The target was a ProQ/FINO family protein from Thiothrix, possibly a single domain of it: MNGFNVWLNFQPLALGIDKDLFKLVNDEQFPGGSKKVVQKVLKMHTRHGRYLAALVQGGERYQLEGVINGVVSEPERLWAAEKIKARQ

The starting design was a 66-residue minibinder: SKSKKKFVELILALLKIYASYLPGGESKKKFEALVHALVDMLTNGKESPKELDKLFVRALDVAEED

The two are predicted to dock like this:
Amino acid sequence: MNGFNVWLNFQPLALGIDKDLFKLVNDEQFPGGSKKVVQKVLKMHTRHGRYLAALVQGGERYQLEGVINGVVSEPERLWAAEKIKARQ
Amino acid sequence: SKSKKKFVELILALLKIYASYLPGGESKKKFEALVHALVDMLTNGKESPKELDKLFVRALDVAEED
């Protein structure tokens, strides 16, 4: 439950988090969690304005359990800033 | 088993958040209706993995259209 707080608070997610989520949904007992659902949710989440704002702010990237894994790079901060500006 | 419940609950919570950011209109109404159907299915314990997956995909597609 607290392991998903970084996600619900729109903090920058660790690179490769899609592979971690694919492992979760490979469980045969995991209804409604197909790979397709994971891919669509990540696409929507990482394009959301709150997530882009978090990338602009920069800082640490987090795994789902809250473990720090990586940092937001300067090129990605600039990319996120351009995406926000383009939407205005 | 514990992980699967947490993931479905996470996705549902995210869908509710996304709904609050959608502009008004038919797409928002469709999205909210799909979210309510997902909540009802999960609350009533009448889960079908195939139908649950279809509802998630449909809700996400509606949100993406905006």

The site was largely helical. The binder's first helix laid F7, L10, I11, L14, I17 and Y18 along a mostly hydrophobic surface that included target W7, L8, F10, V25, V38 and V41 and ended at H45 and H48. Its third helix covered target V37 and M44 and formed salt bridges with target K40 and K43.

All structures and binding outcomes here were computed, and none was tested by experiment. Each step was compared with the current lead, the best design up to that point.

## Step 1: K6R/L14I/Y18N

K6R/L14I/Y18N sharply reduced predicted binding. Binder K6 had touched target F4, L14 had rested on target W7 and L8, and Y18 had hydrogen-bonded to target H45. The variant could not be placed reliably, and this step alone could not assign the loss to any one replacement.

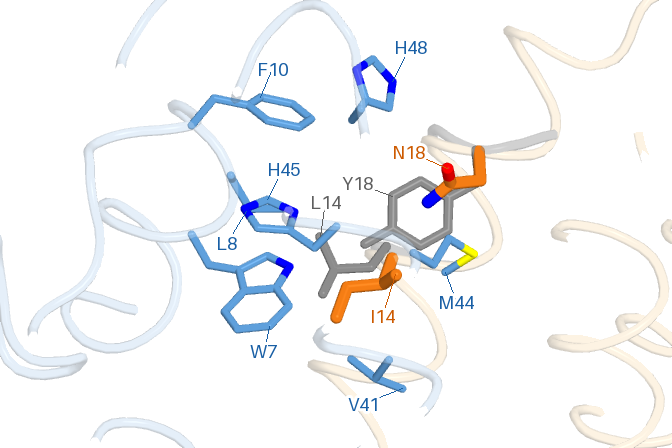
Y18N and L14I near target W7, L8, F10 and H45, with old side chains in gray, new ones in orange and target residues in blue. Each close-up shows one of several predicted models, with close polar atoms joined by dashes; the discussion ignores those that don't recur across predictions.

## Step 2: I17A

I17A brought a large predicted loss. Binder I17 had leaned against target F10, and with alanine no dependable binding mode emerged. A lone methyl group probably left too much of that aromatic surface uncovered.

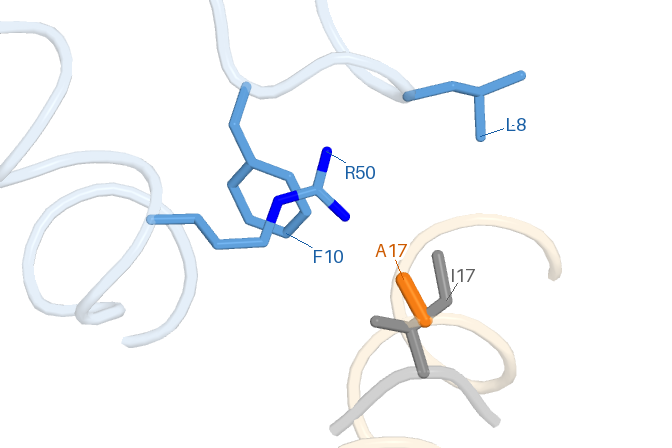
I17A beside target L8, F10 and R50.

## Step 3: L15V

With L15V, predicted binding fell steeply. Binder L15 had made no consistent contact with the target, so the contacts did not explain why the complex became uncertain. Valine, shorter and less favorable in a helix, may have disturbed the binder's own fold.

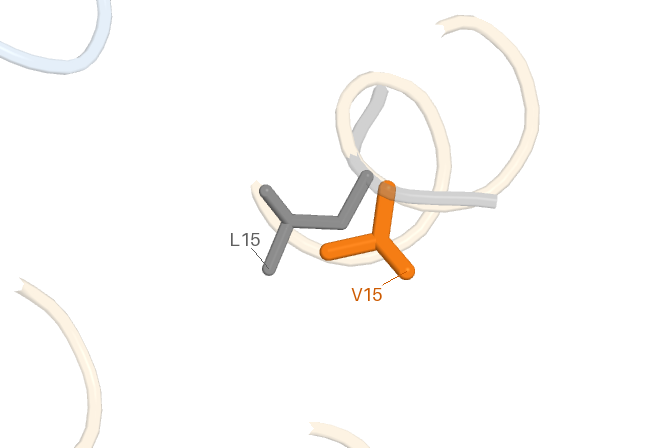
L15V, with no target residue near enough to show.

## Step 4: Y18N

Y18N alone greatly reduced predicted binding. The tyrosine had sat among target F10, M44, H45 and H48, and without it the binder had no reliable placement. Asparagine can form hydrogen bonds but presumably lacked the reach and packing surface of a ring. This replacement could by itself have accounted for the loss in step 1.

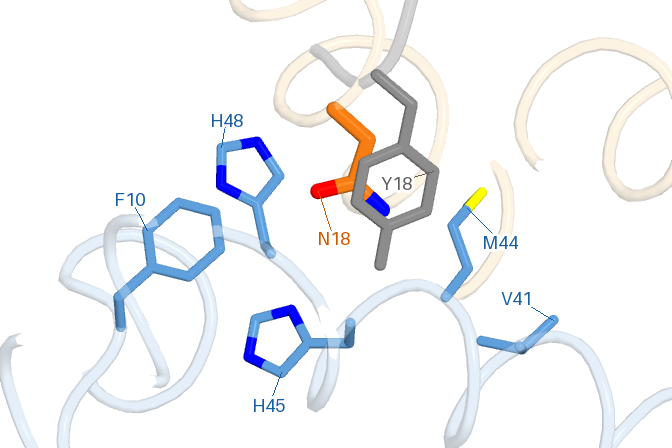
Y18N among target F10, M44, H45 and H48.

## Step 5: V8M

V8M left predicted binding essentially unchanged. Valine had only grazed target F30 and P31. Methionine reached F30 more fully, but binder L52 lost its contact with target G32, perhaps offsetting any benefit. The starting design remained the current lead.

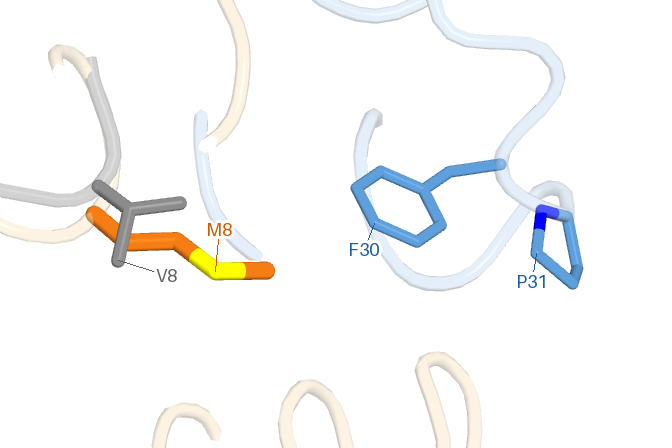
V8M next to target F30 and P31.

## Step 6: S3P/S20L/E64M

S3P/S20L/E64M improved predicted binding and became the current lead. At binder position 64, a salt bridge to target K43 gave way to packing against target K40, K43 and M44, although binder L60 lost touch with M44. Methionine suits such a patch because lysines have long hydrocarbon stems beneath their charges. Binder P3 only brushed target E28, and position 20 still had no steady partner. M64 made the clearest new contacts, but its contribution was not isolated.

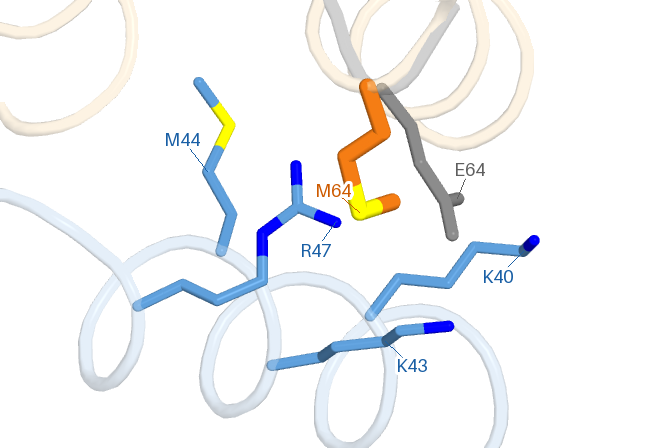
E64M alongside target K40, K43 and M44.

## Step 7: L14F

A large predicted loss followed L14F. The leucine had fitted against target W7 and L8, whereas the phenylalanine variant gave no trustworthy complex. The rigid ring was probably too bulky for this central position.

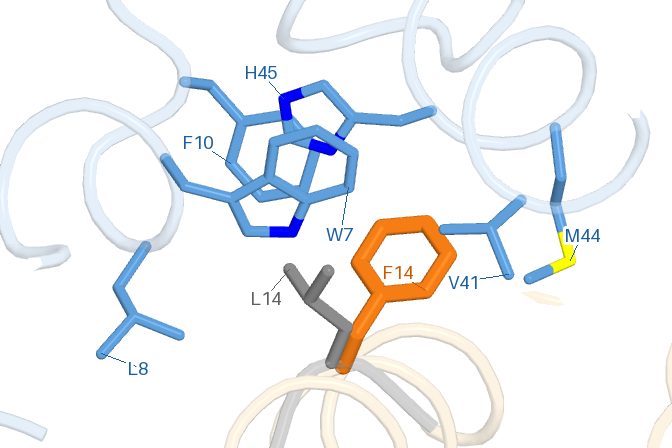
L14F facing target W7, L8 and V41.

## Step 8: K4A/L10I/F56Y

Predicted binding was strongly reduced by K4A/L10I/F56Y. Binder K4 had skimmed target E28 and Q29, L10 had covered target F4, W7 and L8, and F56 had met target V37. A new hydroxyl at position 56 might have suited its nonpolar surroundings poorly, but with three replacements and no reliable structure the cause stayed open.

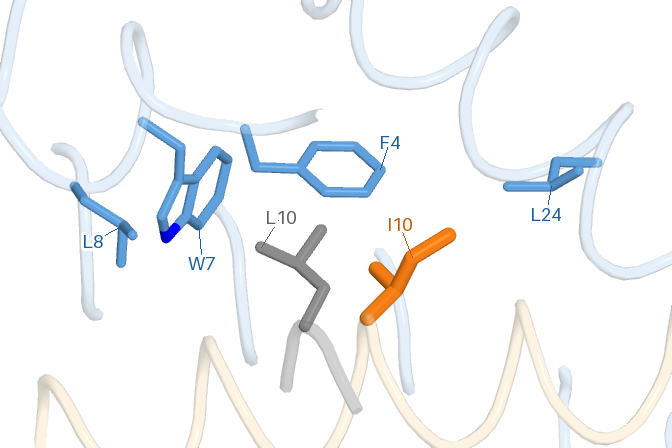
L10I near target F4, W7, L8 and L24.

## Step 9: F56P

F56P caused a severe predicted loss. It removed the ring that had lain against target V37 and left the binder's position uncertain. Proline also lacks the backbone NH needed for helical hydrogen bonding, so it probably distorted the third helix.

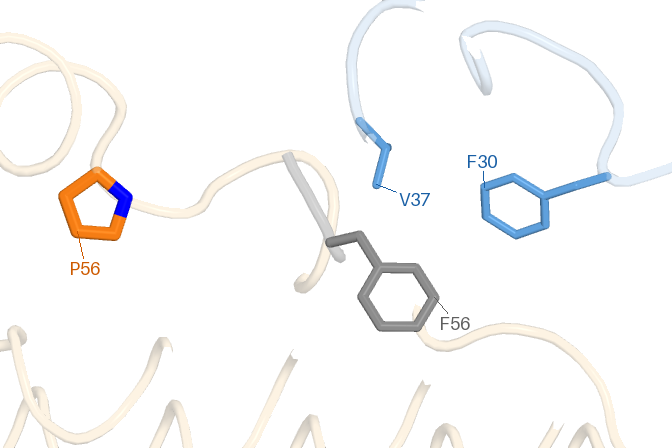
F56P, overlaid on the earlier design's pose, near target F30 and V37.

## Step 10: K4Y

K4Y produced a predicted gain and was kept. The lysine's glancing contacts with target E28 and Q29 became equally light tyrosine contacts with target L24 and S34. Elsewhere, binder P3 settled on target L24 and binder D53 on target S34 and V37, while binder P49 left target P31. The benefit may have come from a shift in how the whole binder sat.

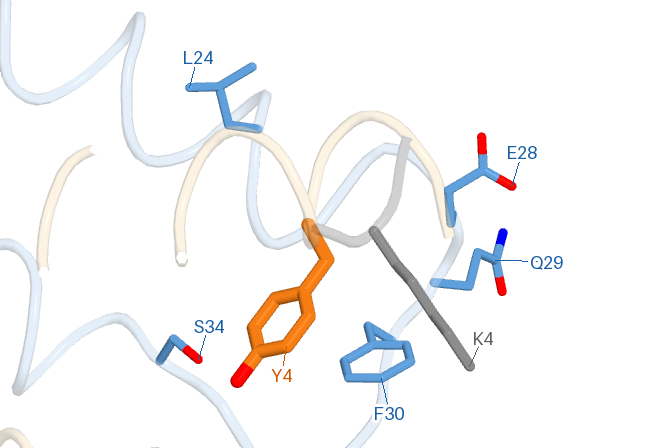
K4Y with target L24, E28, Q29 and S34.

## Step 11: S1M/P3I/F7W

S1M/P3I/F7W reduced predicted binding. Binder F7 had nestled among target V25, V37 and V38. Tryptophan kept only V38 of these, adding target L21 and F30 and a hydrogen bond to the backbone of target G32. Binder M1 reached target F30, and I3 touched target L24 and E28. Leaving the valine cluster may have cost more than the additions returned, though F7W was not tested alone.

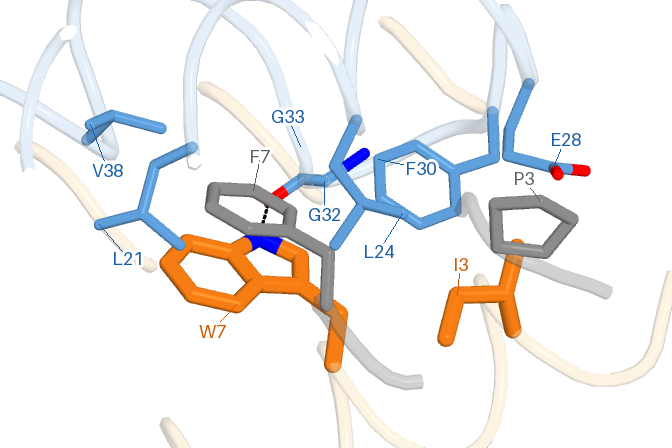
F7W and P3I amid target L21, L24, F30, G32 and V38.

## Step 12: Y4K/I11V/P49V

The result of Y4K/I11V/P49V was a predicted loss. The restored lysine hydrogen-bonded to the backbone of target Q29, and binder V49 met target P31. However, binder I11 had covered target V37 and V41, and the shorter valine scarcely reached V41. Binder D53 also lost the packing gained in step 10. As in step 11, contacts around target F30 seemed a poor exchange for those around V37.

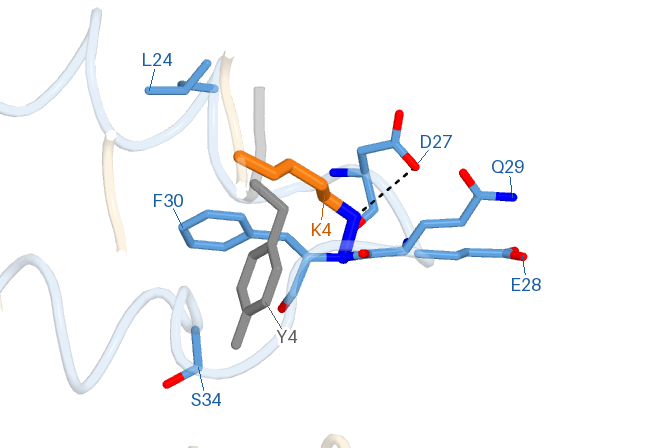
Y4K near target L24, Q29, F30 and S34.

## Step 13: Y18H

Y18H improved predicted binding and joined the current lead. Histidine preserved the tyrosine's contacts with target F10, M44, H45 and H48, including the hydrogen bond to H45, and binder Y21 gained contact with target F10. Taken with step 4, this suggested that the position needed a ring able to hydrogen-bond, and that the smaller ring fitted more comfortably.

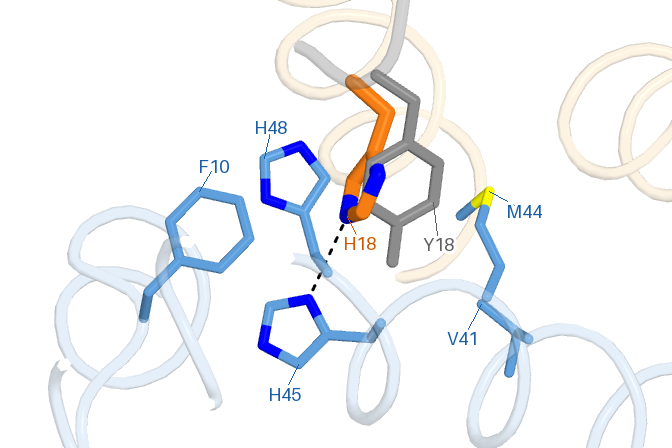
Y18H among target F10, M44, H45 and H48.

## Step 14: L10Y/I17L/A63V

L10Y/I17L/A63V led to a large predicted loss. Binder Y10 added target L21 and L24 and a hydrogen bond to target W7, L17 added contact with W7, and V63 stayed on target M44. Yet binder P3 lost its packing against target L24, and binder Y4 lost its backbone hydrogen bond to that residue. The bulky tyrosine may have pried away the start of the helix, although the other replacements could have shared the blame.

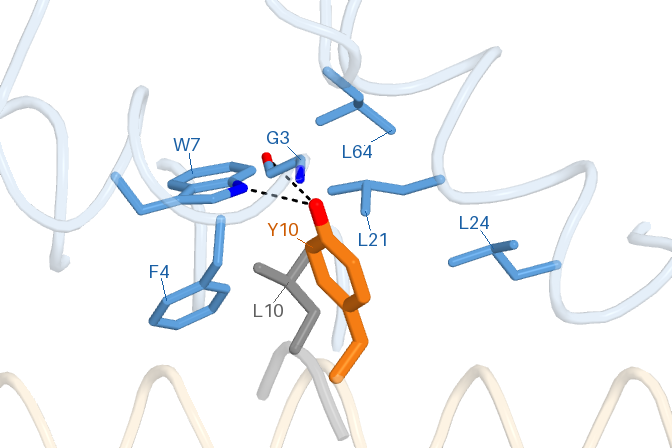
L10Y beside target F4, W7, L21 and L24.

## Step 15: L14I

Predicted binding improved with L14I, which was carried forward. Leucine had by now touched only target W7, while isoleucine bridged W7 and V41, and binder I11 gained contact with target V37. Branching at the same volume apparently fitted where the larger phenylalanine had not. This replacement had been part of the losing combination in step 1, showing that a failed group need not condemn each member.

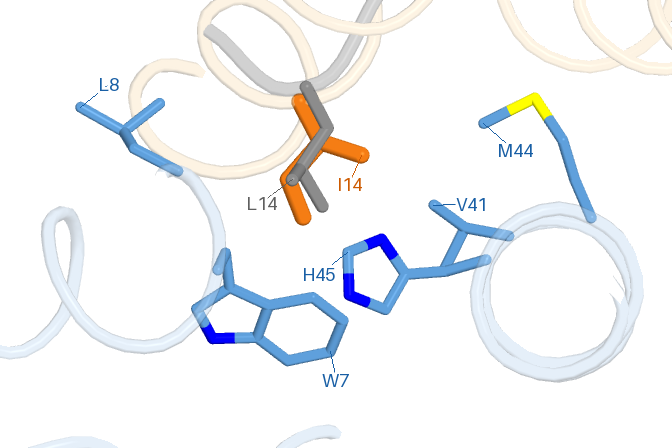
L14I facing target W7, L8 and V41.

## Step 16: L22M

L22M made no appreciable difference to predicted binding and was not kept. Neither side chain at this binder loop position engaged the target steadily, consistent with a neutral exchange.

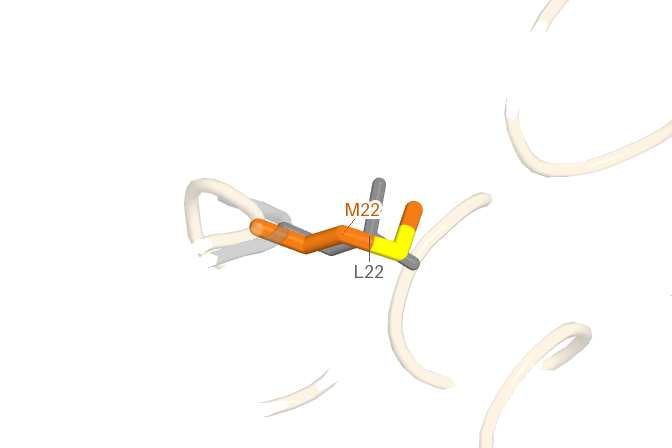
L22M, with no target residue close enough to appear.

## Step 17: L10I

L10I gave a predicted gain and entered the current lead. Leucine had contacted target F4 and W7, whereas isoleucine contacted target W7 and L21. Binder I17 picked up target F4 and W7, so the helix seemed to cover this hydrophobic patch better. The result cast suspicion on K4A or F56Y in step 8, though the surrounding sequence had since changed.

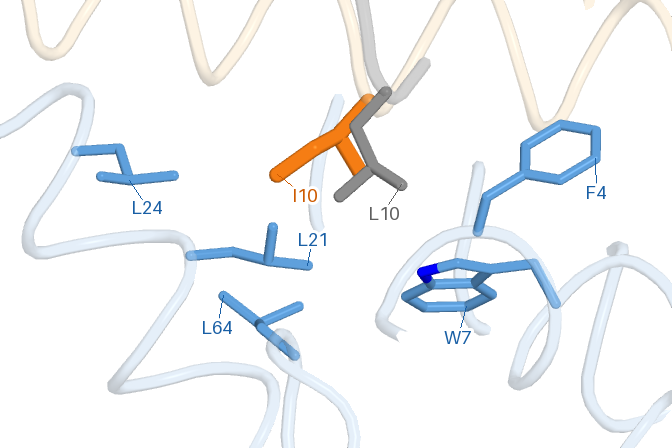
L10I with target F4, W7, L21 and L24.

## Step 18: Y21W

After Y21W, predicted binding was about the same. Both rings lay against target F10, H48 and R50, so the larger one found no new partner, and tyrosine was retained.

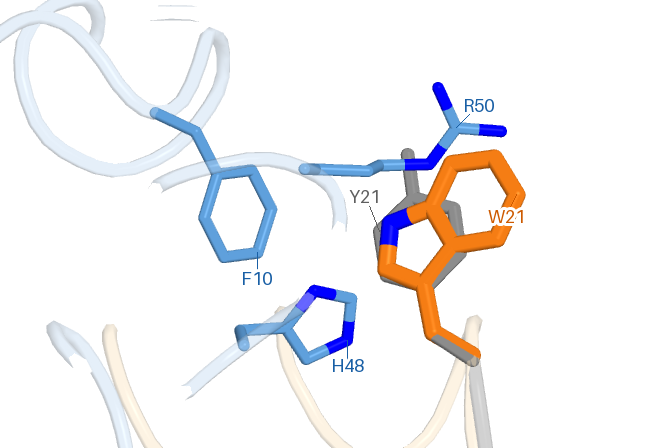
Y21W against target F10, H48 and R50.

## The resulting design

The best design came from step 17 and carried S3P/K4Y/L10I/L14I/Y18H/S20L/E64M, a large predicted gain over the start: SKPYKKFVEIILAILKIHALYLPGGESKKKFEALVHALVDMLTNGKESPKELDKLFVRALDVAMED

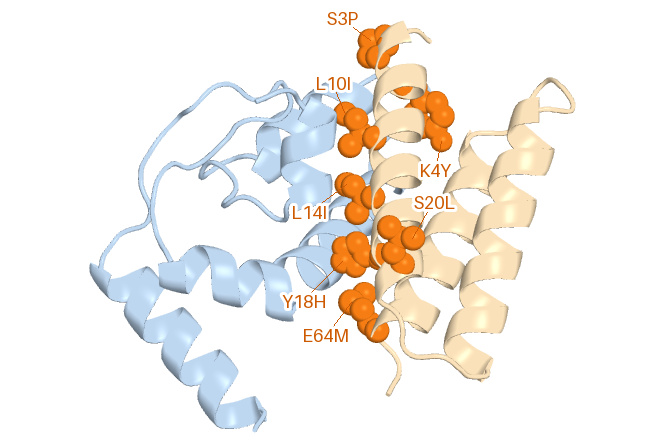
The final complex, with the target in pale blue, the binder in pale orange and side chains that differ from the start as orange spheres.

The predictions favored a first helix with a closely fitted hydrophobic face: F7 among target V25, V37 and V38, and isoleucines at 10, 11, 14 and 17 across the surface around target W7 and V41. At one end, they favored a compact hydrogen-bonding ring at 18 against target H45, and accepted tyrosine or tryptophan at 21. At the other, binder P3 and Y4 met target L24.

On the third helix, the favored design placed nonpolar F56, V57, L60, A63 and M64 over target V37, V41, M44 and the neighboring lysines. Polar contacts flanked them, with binder D53 hydrogen-bonded to target S34 and binder D61 paired with target K40.

The predictions argued against alanine at 17, asparagine at 18, phenylalanine at 14, proline at 56 and valine at 15, even though the last lay off the interface. Combinations that enlarged positions 7 or 10, or shortened 11, also fared poorly. At the center of this site, modest changes of shape were favored over added bulk.